Researcher: A proline on a helix stands out in the site on our target, a stress-response A/B barrel domain-containing protein from Pseudomonadota.

The target sequence: MIHHLVLWQVRDDVADKAATLAEFKQRLEALIPLIPEIRLLRVGINELEGPTASDIALISSFNSWDDLDAYQNHPAHQEVVAFVKGVASERRAVDWAD

The starting antibody Fv: VH: QVQLVQSGAEVKKPGSSVKVSCKASGGSFSGDAISWVRQAPGQGLEWMGWIAVYNGYTNYAQKFQGRVIITADESSNTAYMELNSLKSEDTAVYYCAKIEPGTDSSGSRGWVLVFDIWGQGTMVTVSS VL: DIVLTQTPLSLPVSLGDQASISCRSSQSLLTLLGVNVLHWYLQKPGQSPKLLIYKASNRASGVPDRFSGSGSGTDFTLKISRVEAEDLGVYFCSQGLSIDGFTFGAGTKLELK

Structure prediction before any mutation:
């Protein structure tokens, strides 16, 4: 089982941060019915403010490193990447097997 | 092309449950998501929920939360919708439909979900 | 939840007429990147619904060009330039702005005068 965790910050200059986070979450969750390699996908919008808080998180799992690669190269995921590039200021990721 | 074939009509008493099946013909459900939509006689369409067959994820309409269970058996290419605690208001035709991405003229696959291929519908009558 | 209001609910026509059906949404269906998540379905008598128009203006595969969709935000229109017998049935608008909140309009019955 491969785990893929991502944290993002949204840019300070977006017109409506709450609406941006809602669409970000919607676009990520819409991958579930479109990308069969996904074993787990959960999206969280941060509710605890703090100096180290990120804005939105993805927790996902895949059966293999090849399946994670297929997910990242899937055309539906590439549409999400295009959206993210327009709204995100920071991305951190951790990938691990267990 | 995949076709969706549903189980036959059912007559149920109030308080009972119904389980409708939706089988893929001419292909498989592997990698598919299936939505369930119902239509009461002479009325419009009402979305109930969907299942991603490969990973078992479900989403239910808030109205049906706690009463509907959507499942799938990938090996038999069959999805199921079970509706519990039936009332006369649940009398309807129940459809399954395959979820597809909405592709625009650029060929982009999107996050927009549409219901393109539909089953023939299953009439469920709830009468006392 | 997003309410879709269709007008008219019944639209009597003669074959060859132009027809126009309105769908109004209780909130905007326009996403941040300019996509309207509004779709149209046709249900012919005794049949299952079929996808007709998606993303407000895109015709589904095999849909004749006499069908066109337009509009943005909260107001959308489906037009049929010349109604044919196979166009008769009930037209539904639908929205899919979020994956857990799909809704449909009440339908517009296109029928012969």
């Amino acid at each position: 089982m491969i785990h893929h965790l991502v944290l993002w910050q949204v840019r300070d200059d977006v017109a409506d941060k709450a609406a941006t986070l809602a669409e970000f979450k919607q676009r990520l969750e819409a991958l579930i019915p479109l990308i069969p390699e996904i074993r787990l996908l959960r999206v969280g919008i941060n509710e605890l403010e703090g100096p180290t808080a990120s804005d939105i998180a993805l927790i996902s799992s895949f059966n293999s490193w090849d399946d994670l690669d297929a997910y990242q190269n899937h055309p539906a995921h590439q549409e999400v990447v295009a959206f993210v590039k327009g709204v995100a200021s920071e991305r951190r990721a951790v990938d691990w097997a267990d | 092309q995949v076709q969706l074939v549903q189980s036959g009509a059912e007559v149920k008493k109030p308080g009972s449950s119904v389980k409708v099946s939706c089988k893929a013909s001419g292909g498989s459900f592997s990698g598919d998501a299936i939505s369930w939509v119902r239509q009461a006689p002479g009325q419009g369409l009402e979305w109930m929920g969907w299942i991603a067959v490969y990973n078992g994820y479900t989403n239910y309409a808030q109205k049906f939360q706690g009463r509907v269970i959507i499942t799938a058996d990938e090996s038999s290419n069959t999805a199921y919708m079970e509706l519990n605690s039936l009332k006369s208001e649940d009398t309807a035709v129940y459809y399954c439909a395959k979820i597809e991405p909405g592709t625009d003229s650029s060929g982009s696959r999107g996050w927009v979900l549409v219901f393109d291929i539909w089953g023939q519908g299953t009439m469920v009558t709830v009468s006392s | 939840d997003i309410v879709l209001t269709q007008t008219p609910l019944s639209l009597p026509v003669s074959l060859g007429d132009q027809a126009s059906i309105s769908c109004r949404s209780s909130q905007s269906l326009l996403t941040l990147l300019g996509v309207n998540v509004l779709h149209w379905y046709l249900q012919k008598p005794g049949q299952s619904p079929k996808l007709l128009i998606y993303k407000a203006s895109n015709r589904a595969s095999g849909v004749p060009d006499r069908f066109s969709g337009s509009g943005s935000g909260t107001d959308f229109t489906l037009k049929i330039s010349r109604v044919e017998a196979e166009d008769l049935g009930v037209y539904f608008c639908s929205q899919g702005l979020s994956i857990d909140g799909f809704t449909f309009g009440a339908g517009t019955k296109l029928e012969l005068k």

Modeller: That is Pro33. H: and L: mark the binder's heavy and light chains, each numbered sequentially, and unprefixed residues are the target's. Every structure and binding change here is computed, not measured at the bench.

Researcher: H:Ala33 rests on Pro33. H:Tyr54 contacts Pro36 and Glu37 and hydrogen-bonds to Asn63, while H:Asn55 bonds to the Ile38 backbone. What is the predicted effect of H:Ala33→Ser, H:Tyr54→Trp and H:Asn55→Ser together?

Modeller: Positive. This mutant becomes the incumbent, the design to beat. H:Ser33 keeps the Pro33 contact and adds a hydrogen bond to its backbone. H:Trp54 holds only Pro36, and H:Ser55 just grazes Ile38 and Arg39. Elsewhere, H:Gly110 gains a backbone bond to Glu79, H:Trp111 reaches Pro75 and L:Ile99 reaches Pro33. The new bonds may help, but no substitution can be credited alone.

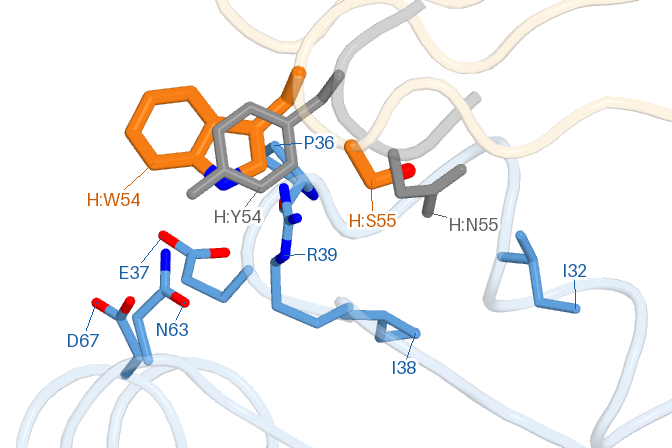
H:Tyr54→Trp and H:Asn55→Ser near Pro36, Ile38 and Arg39, with old side chains gray, new ones orange and target residues blue. Only one of the repeated predictions is pictured each time, with dashes for its possible hydrogen bonds; the discussion ignores those that don't recur across predictions.

Researcher: L:Thr31, in CDR-L1, brushes Glu23 and Arg27. Is L:Thr31→Asn likely to harm binding?

Modeller: Yes, the predicted harm is large, and no reliable bound structure emerges. Such faint contacts don't explain it; perhaps the branched threonine helps shape the loop.

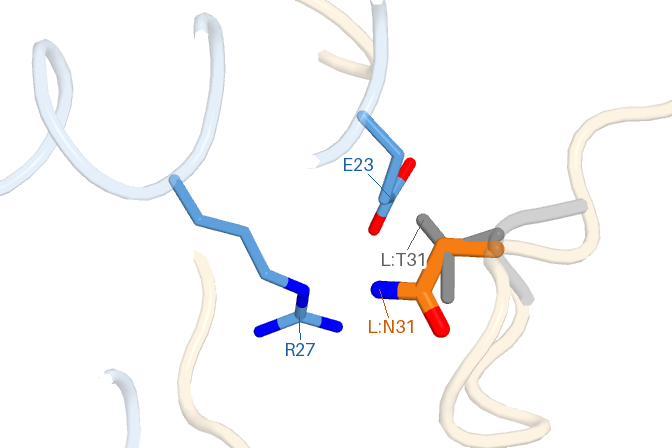
L:Thr31→Asn beside Glu23 and Arg27.

Researcher: H:Ile99 lies on Pro33, H:Arg109 skims Glu79, and L:Ile99 covers Glu29, Ala30 and Pro33. Is the mutant with H:Ile99→Gln, H:Arg109→Asn and L:Ile99→Ala worse than the incumbent?

Modeller: Yes, far worse in predicted binding, with its placement uncertain. Replacing both isoleucines probably strips nonpolar cover from Pro33, though the lost arginine could also matter.

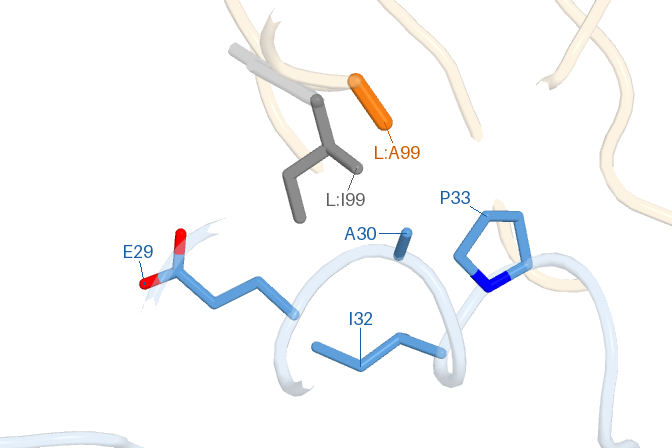
L:Ile99→Ala near Glu29, Ala30 and Pro33, overlaid on the incumbent's pose.

Researcher: L:Leu32 sits against Thr20, Glu23 and Phe83, and its backbone bonds to Glu23. Does L:Leu32→Trp disrupt association?

Modeller: Yes, modelled association is severely disrupted, leaving no dependable pose. This spot between helices seems to fit leucine, and an indole may be too bulky.

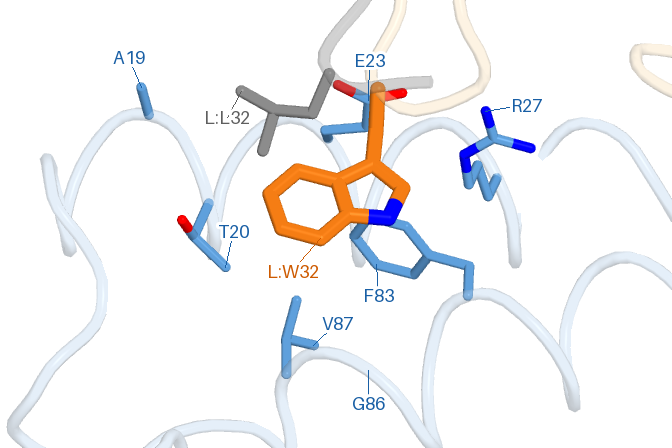
L:Leu32→Trp among Thr20, Glu23 and Phe83.

Researcher: In CDR-H3, H:Ser108 grazes Glu79, while H:Trp111 spans Leu34, His74, Pro75, Ala76 and Glu79, with a backbone bond to Glu79. Do H:Ser108→Asp and H:Trp111→Tyr, plus L:Leu32→Glu, undermine what the incumbent does well?

Modeller: Yes, predicted binding falls sharply and the complex is ill-defined. The new carboxylates may be repelled by Glu79 and Glu23, and the tyrosine's share is unknown.

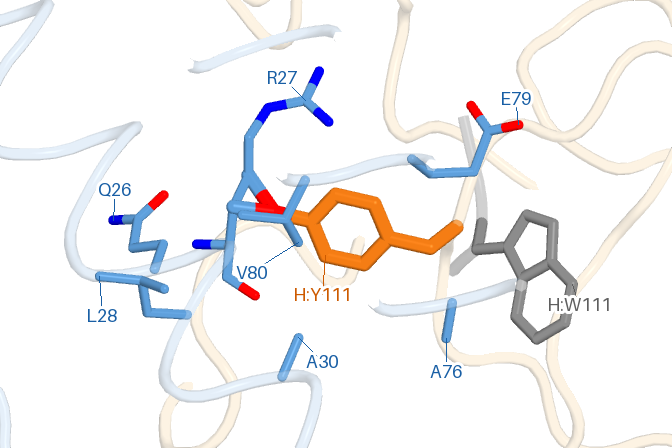
H:Trp111→Tyr with Arg27, Ala30, Ala76 and Glu79.

Researcher: H:Ser33 bonds to Pro33, H:Ser55 hardly meets Ile38 and Arg39, and L:Leu32 lies against Phe83. What is the effect of H:Ser33→Leu, H:Ser55→Trp and L:Leu32→Arg?

Modeller: Strongly negative in the prediction, with no trustworthy pose. Leucine cannot make the serine's side-chain bond, and arginine brings charge against Phe83; either could be responsible, as could the tryptophan's bulk.

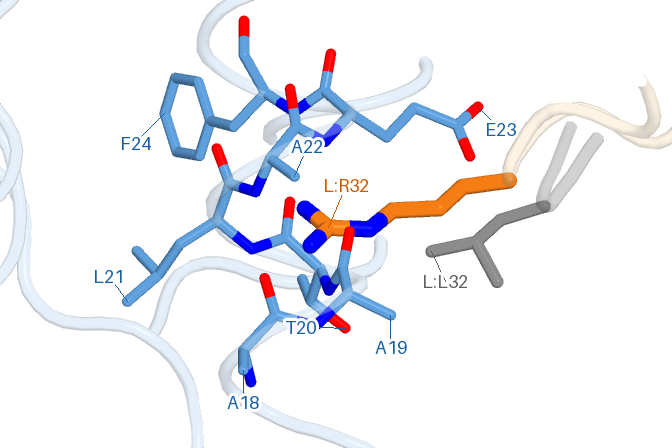
L:Leu32→Arg near Thr20 and Glu23, overlaid on the incumbent's pose.

Researcher: H:Gly110 bonds to Glu79 through its backbone, near H:Ser108's light touch. Is H:Gly110→Asn with H:Ser108→Arg, plus H:Ser33→Phe at Pro33, likely to be harmful?

Modeller: Yes, likely very harmful, and the binder finds no convincing position. Arginine might pair with Glu79 in principle, but phenylalanine may crowd Pro33, and the loop may need glycine's flexibility.

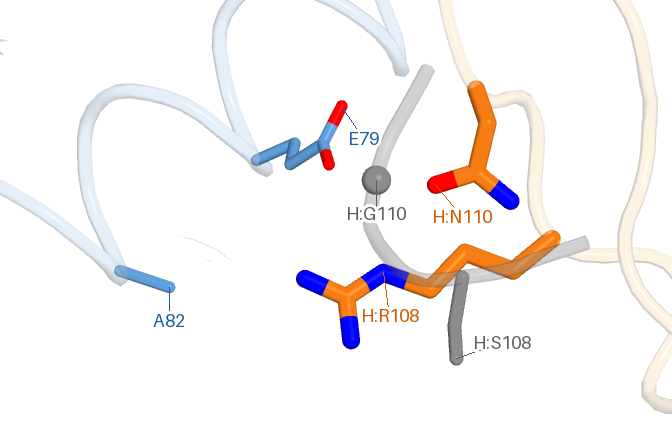
H:Ser108→Arg and H:Gly110→Asn near Glu79 and Ala82, overlaid on the incumbent's pose.

Researcher: H:Trp54, in CDR-H2, leans on Pro36. Is H:Trp54→Pro worse at binding than the incumbent?

Modeller: No, they are predicted to be comparable, so the incumbent stays. Proline still meets Pro36 and gains a backbone bond to Arg39, while L:Ile99 loses Pro33. A small nonpolar ring apparently suffices here.

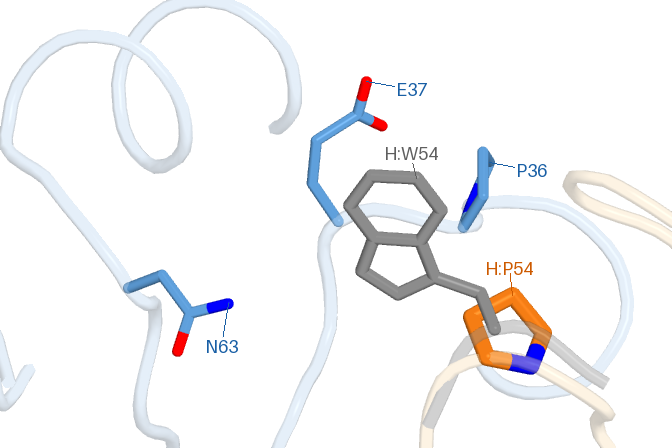
H:Trp54→Pro beside Pro36, Glu37 and Asn63.

Researcher: L:Leu33 touches Arg27 and Phe83. Does L:Leu33→Tyr disrupt association when joined by H:Ser33→Asp at Pro33 and H:Trp54→Phe at Pro36?

Modeller: Yes, computed association suffers greatly, and no pose is credible. I suspect the aspartate, which normally cannot donate a hydrogen bond to a backbone carbonyl, but it isn't isolated.

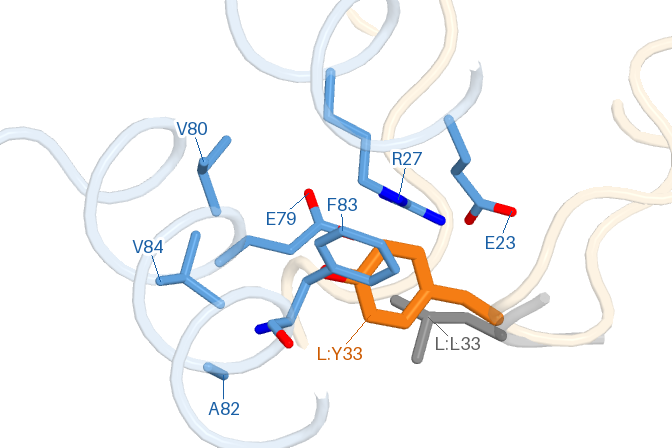
L:Leu33→Tyr near Arg27 and Phe83, overlaid on the incumbent's pose.

Researcher: H:Ser33 and H:Ile99 both contact Pro33, and H:Trp111 covers Leu34 and the stretch around Ala76. Do H:Ser33→Trp, H:Ile99→Phe and H:Trp111→Met undermine the incumbent's fit?

Modeller: Yes, predicted binding is far poorer, with no settled arrangement. Large aromatics may overfill the space around Pro33; methionine's effect can't be separated.

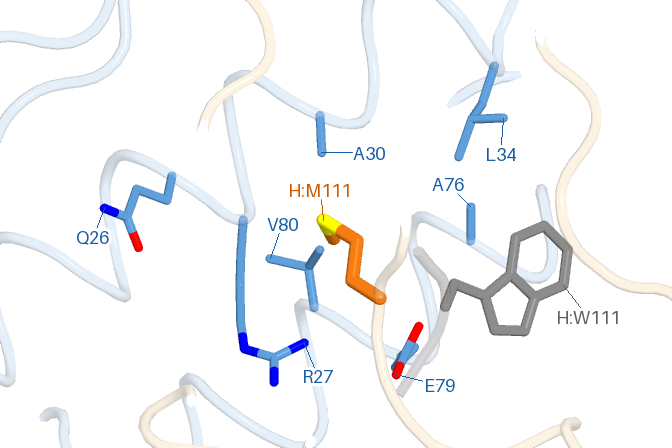
H:Trp111→Met near Leu34, Ala76 and Glu79, overlaid on the incumbent's pose.

Researcher: L:Ser98, in CDR-L3, hydrogen-bonds to Gln26. What does L:Ser98→Asp do to predicted binding?

Modeller: It's negative. Aspartate scarcely reaches Gln26, and neighbouring L:Ile99 loses Pro33. The small neutral hydroxyl probably helps seat this loop.

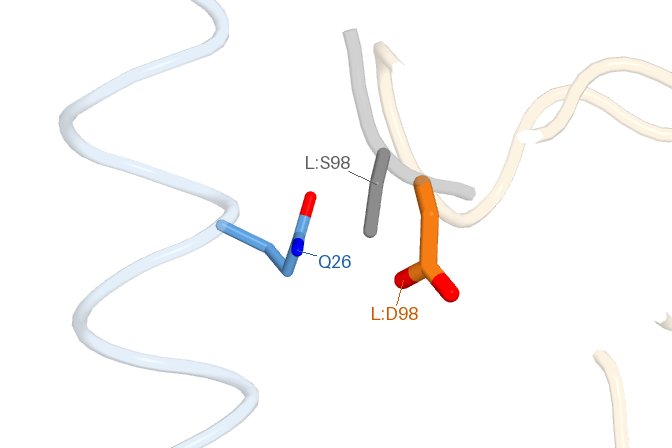
L:Ser98→Asp beside Gln26.

Researcher: H:Gly31 grazes Pro36, H:Tyr57 rests on Ile32, and L:Leu32 meets Thr20, Glu23 and Phe83. Are H:Gly31→Ser, H:Tyr57→Lys and L:Leu32→Arg together likely to be harmful?

Modeller: Yes, severely so in the model, which yields no firm pose. Charges replace side chains that cover nonpolar surface, a plausible cost, though the blame can't be divided.

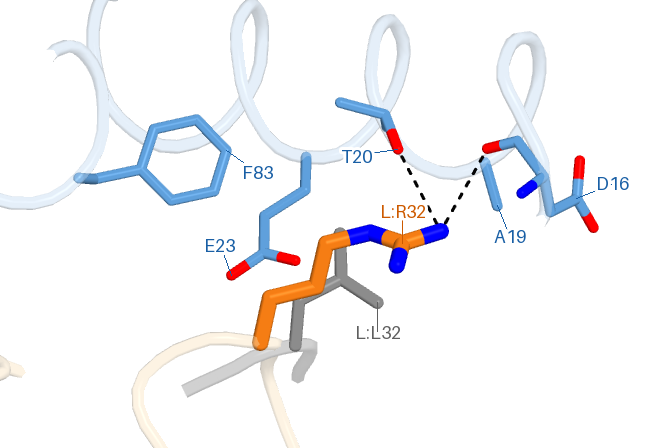
L:Leu32→Arg among Thr20, Glu23 and Phe83.

Researcher: H:Tyr57 contacts Ile32, L:Leu33 contacts Arg27 and Phe83, and L:Ser98 bonds to Gln26. Is the mutant with H:Tyr57→Val, L:Leu33→Phe and L:Ser98→His worse than the incumbent?

Modeller: Yes, it is predicted to be worse. Valine and phenylalanine keep the same partners, but histidine lies against Gln26 without the hydrogen bond. L:Ile99 gains a backbone bond to Gln26 and loses Pro33. The echo of L:Ser98→Asp suggests that losing the serine contributes.

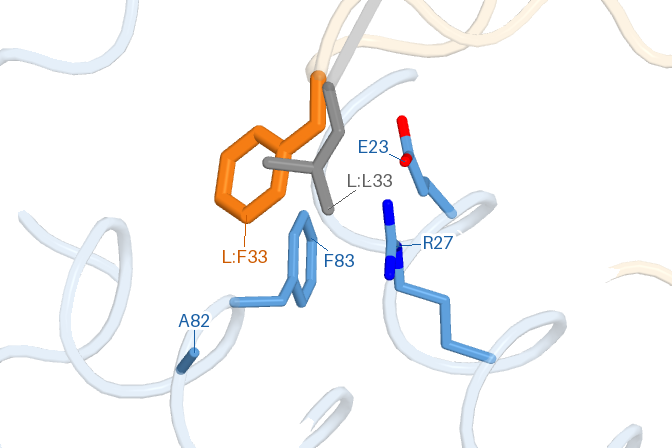
L:Leu33→Phe beside Arg27 and Phe83.

Researcher: H:Gly31, in CDR-H1, has only that faint contact with Pro36. Does H:Gly31→Phe disrupt association?

Modeller: Yes, modelled association weakens. The ring does settle on Pro36, but H:Trp111 loses Pro75. A rigid, bulky group here may shift the binder unfavorably.

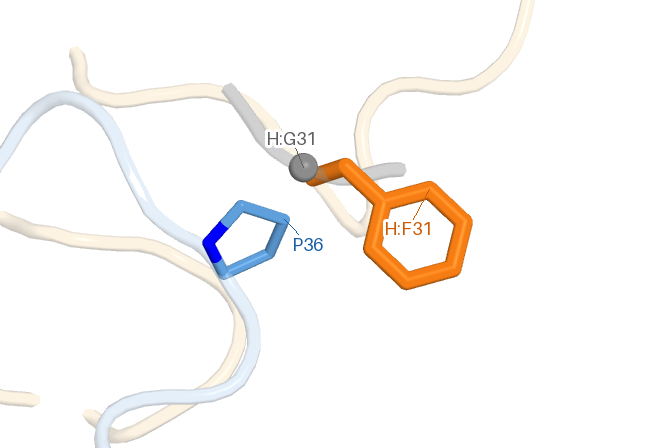
H:Gly31→Phe beside Pro36.

Researcher: At that same glycine by Pro36, does H:Gly31→Lys undermine what the incumbent does well?

Modeller: No, it is predicted to build on it, and becomes the new incumbent. Lysine lies along Pro36, and H:Trp54 gains Pro33, Ile35 and a hydrogen bond to the Ile38 backbone. Phenylalanine also reaches Pro36, so the benefit may come from a flexible chain that lets H:Trp54 settle in.

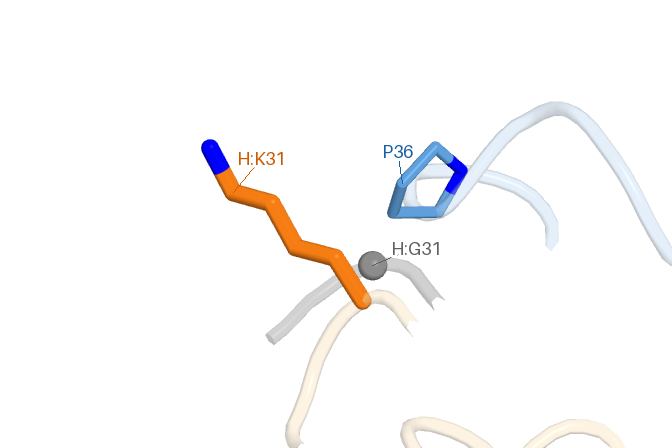
H:Gly31→Lys beside Pro36.

Researcher: H:Ile99 touches Pro33, H:Leu113 covers Ala30, Pro33 and Leu34, and L:Ser98 bonds to Gln26. What is the effect of H:Ile99→Thr, H:Leu113→Glu and L:Ser98→Asp?

Modeller: Strongly negative by prediction, without a reliable complex. L:Ser98→Asp is already unfavorable alone, and polar groups on that hydrophobic patch probably add to the damage.

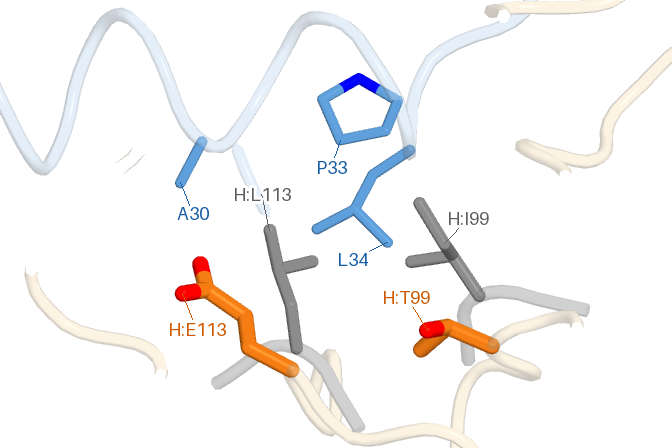
H:Leu113→Glu and H:Ile99→Thr near Ala30, Pro33 and Leu34, overlaid on the incumbent's pose.

Researcher: H:Asp32 has no consistent target contact, H:Pro101 sits on Leu34, and H:Trp111 lies over His74, Pro75, Ala76 and Glu79. Are H:Asp32→Met, H:Pro101→Glu and H:Trp111→Phe likely to harm binding?

Modeller: No, they are likely beneficial, and this mutant takes over as incumbent. H:Met32 still has no steady partner, and H:Glu101 keeps Leu34. H:Phe111 moves to Glu23, Arg27 and Ala30, while L:Leu33 loses Arg27. The smaller ring may suit that helix face, but the gain belongs to the set.

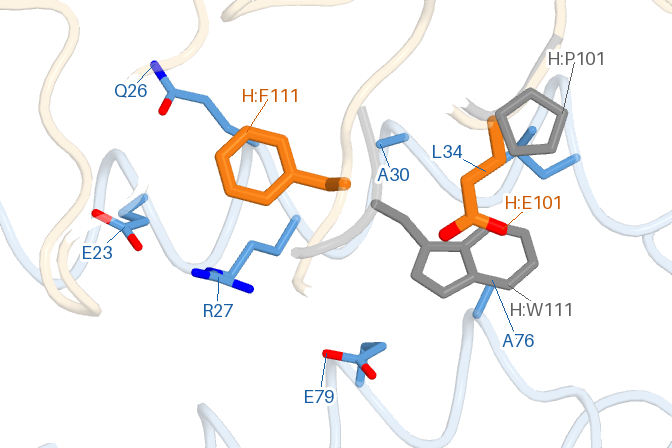
H:Trp111→Phe and H:Pro101→Glu with Glu23, Arg27, Ala30 and Leu34.

Researcher: Which design comes out best overall?

Modeller: That one, with a confidently modelled interface and far better predicted binding than the start. It carries H:Gly31→Lys, H:Asp32→Met, H:Ala33→Ser, H:Tyr54→Trp, H:Asn55→Ser, H:Pro101→Glu and H:Trp111→Phe, with the light chain unchanged.

Its sequence: VH: QVQLVQSGAEVKKPGSSVKVSCKASGGSFSKMSISWVRQAPGQGLEWMGWIAVWSGYTNYAQKFQGRVIITADESSNTAYMELNSLKSEDTAVYYCAKIEEGTDSSGSRGFVLVFDIWGQGTMVTVSS VL: DIVLTQTPLSLPVSLGDQASISCRSSQSLLTLLGVNVLHWYLQKPGQSPKLLIYKASNRASGVPDRFSGSGSGTDFTLKISRVEAEDLGVYFCSQGLSIDGFTFGAGTKLELK

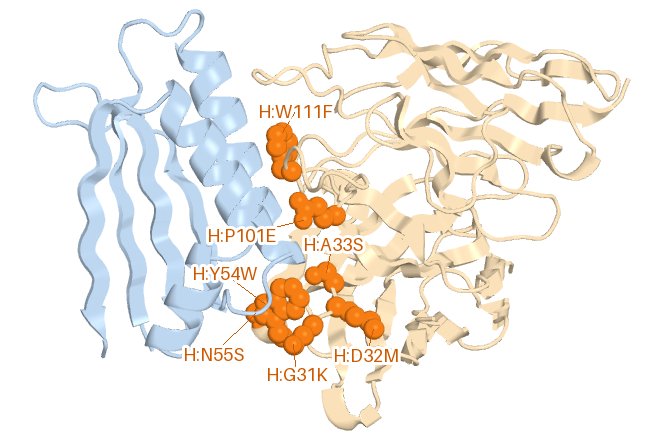
The whole final complex, with the target pale blue, the binder pale orange and side chains that differ from the start as orange spheres.

Researcher: So what does this target want from a binder?

Modeller: The predictions favor nonpolar cover over Ala30, Ile32, Pro33 and Leu34, supplied by H:Trp50, H:Tyr57, both Ile99 residues and H:Leu113, with a small hydrogen-bond donor at H:33. Around Pro36 they favor flexible lysine at H:31 and a ring at H:54. Toward Glu23, Arg27 and Phe83, they favor keeping L:Thr31 and the leucines at L:32 and L:33, with phenylalanine at H:111 in its accompanying set. Gln26 is best served by serine at L:98.

They argue against bulky aromatics at L:32 and H:31, asparagine at L:31 and aspartate at L:98. Large or charged residues at H:33, and charges at L:32 or H:113, also look unfavorable, though that evidence comes only from combined substitutions.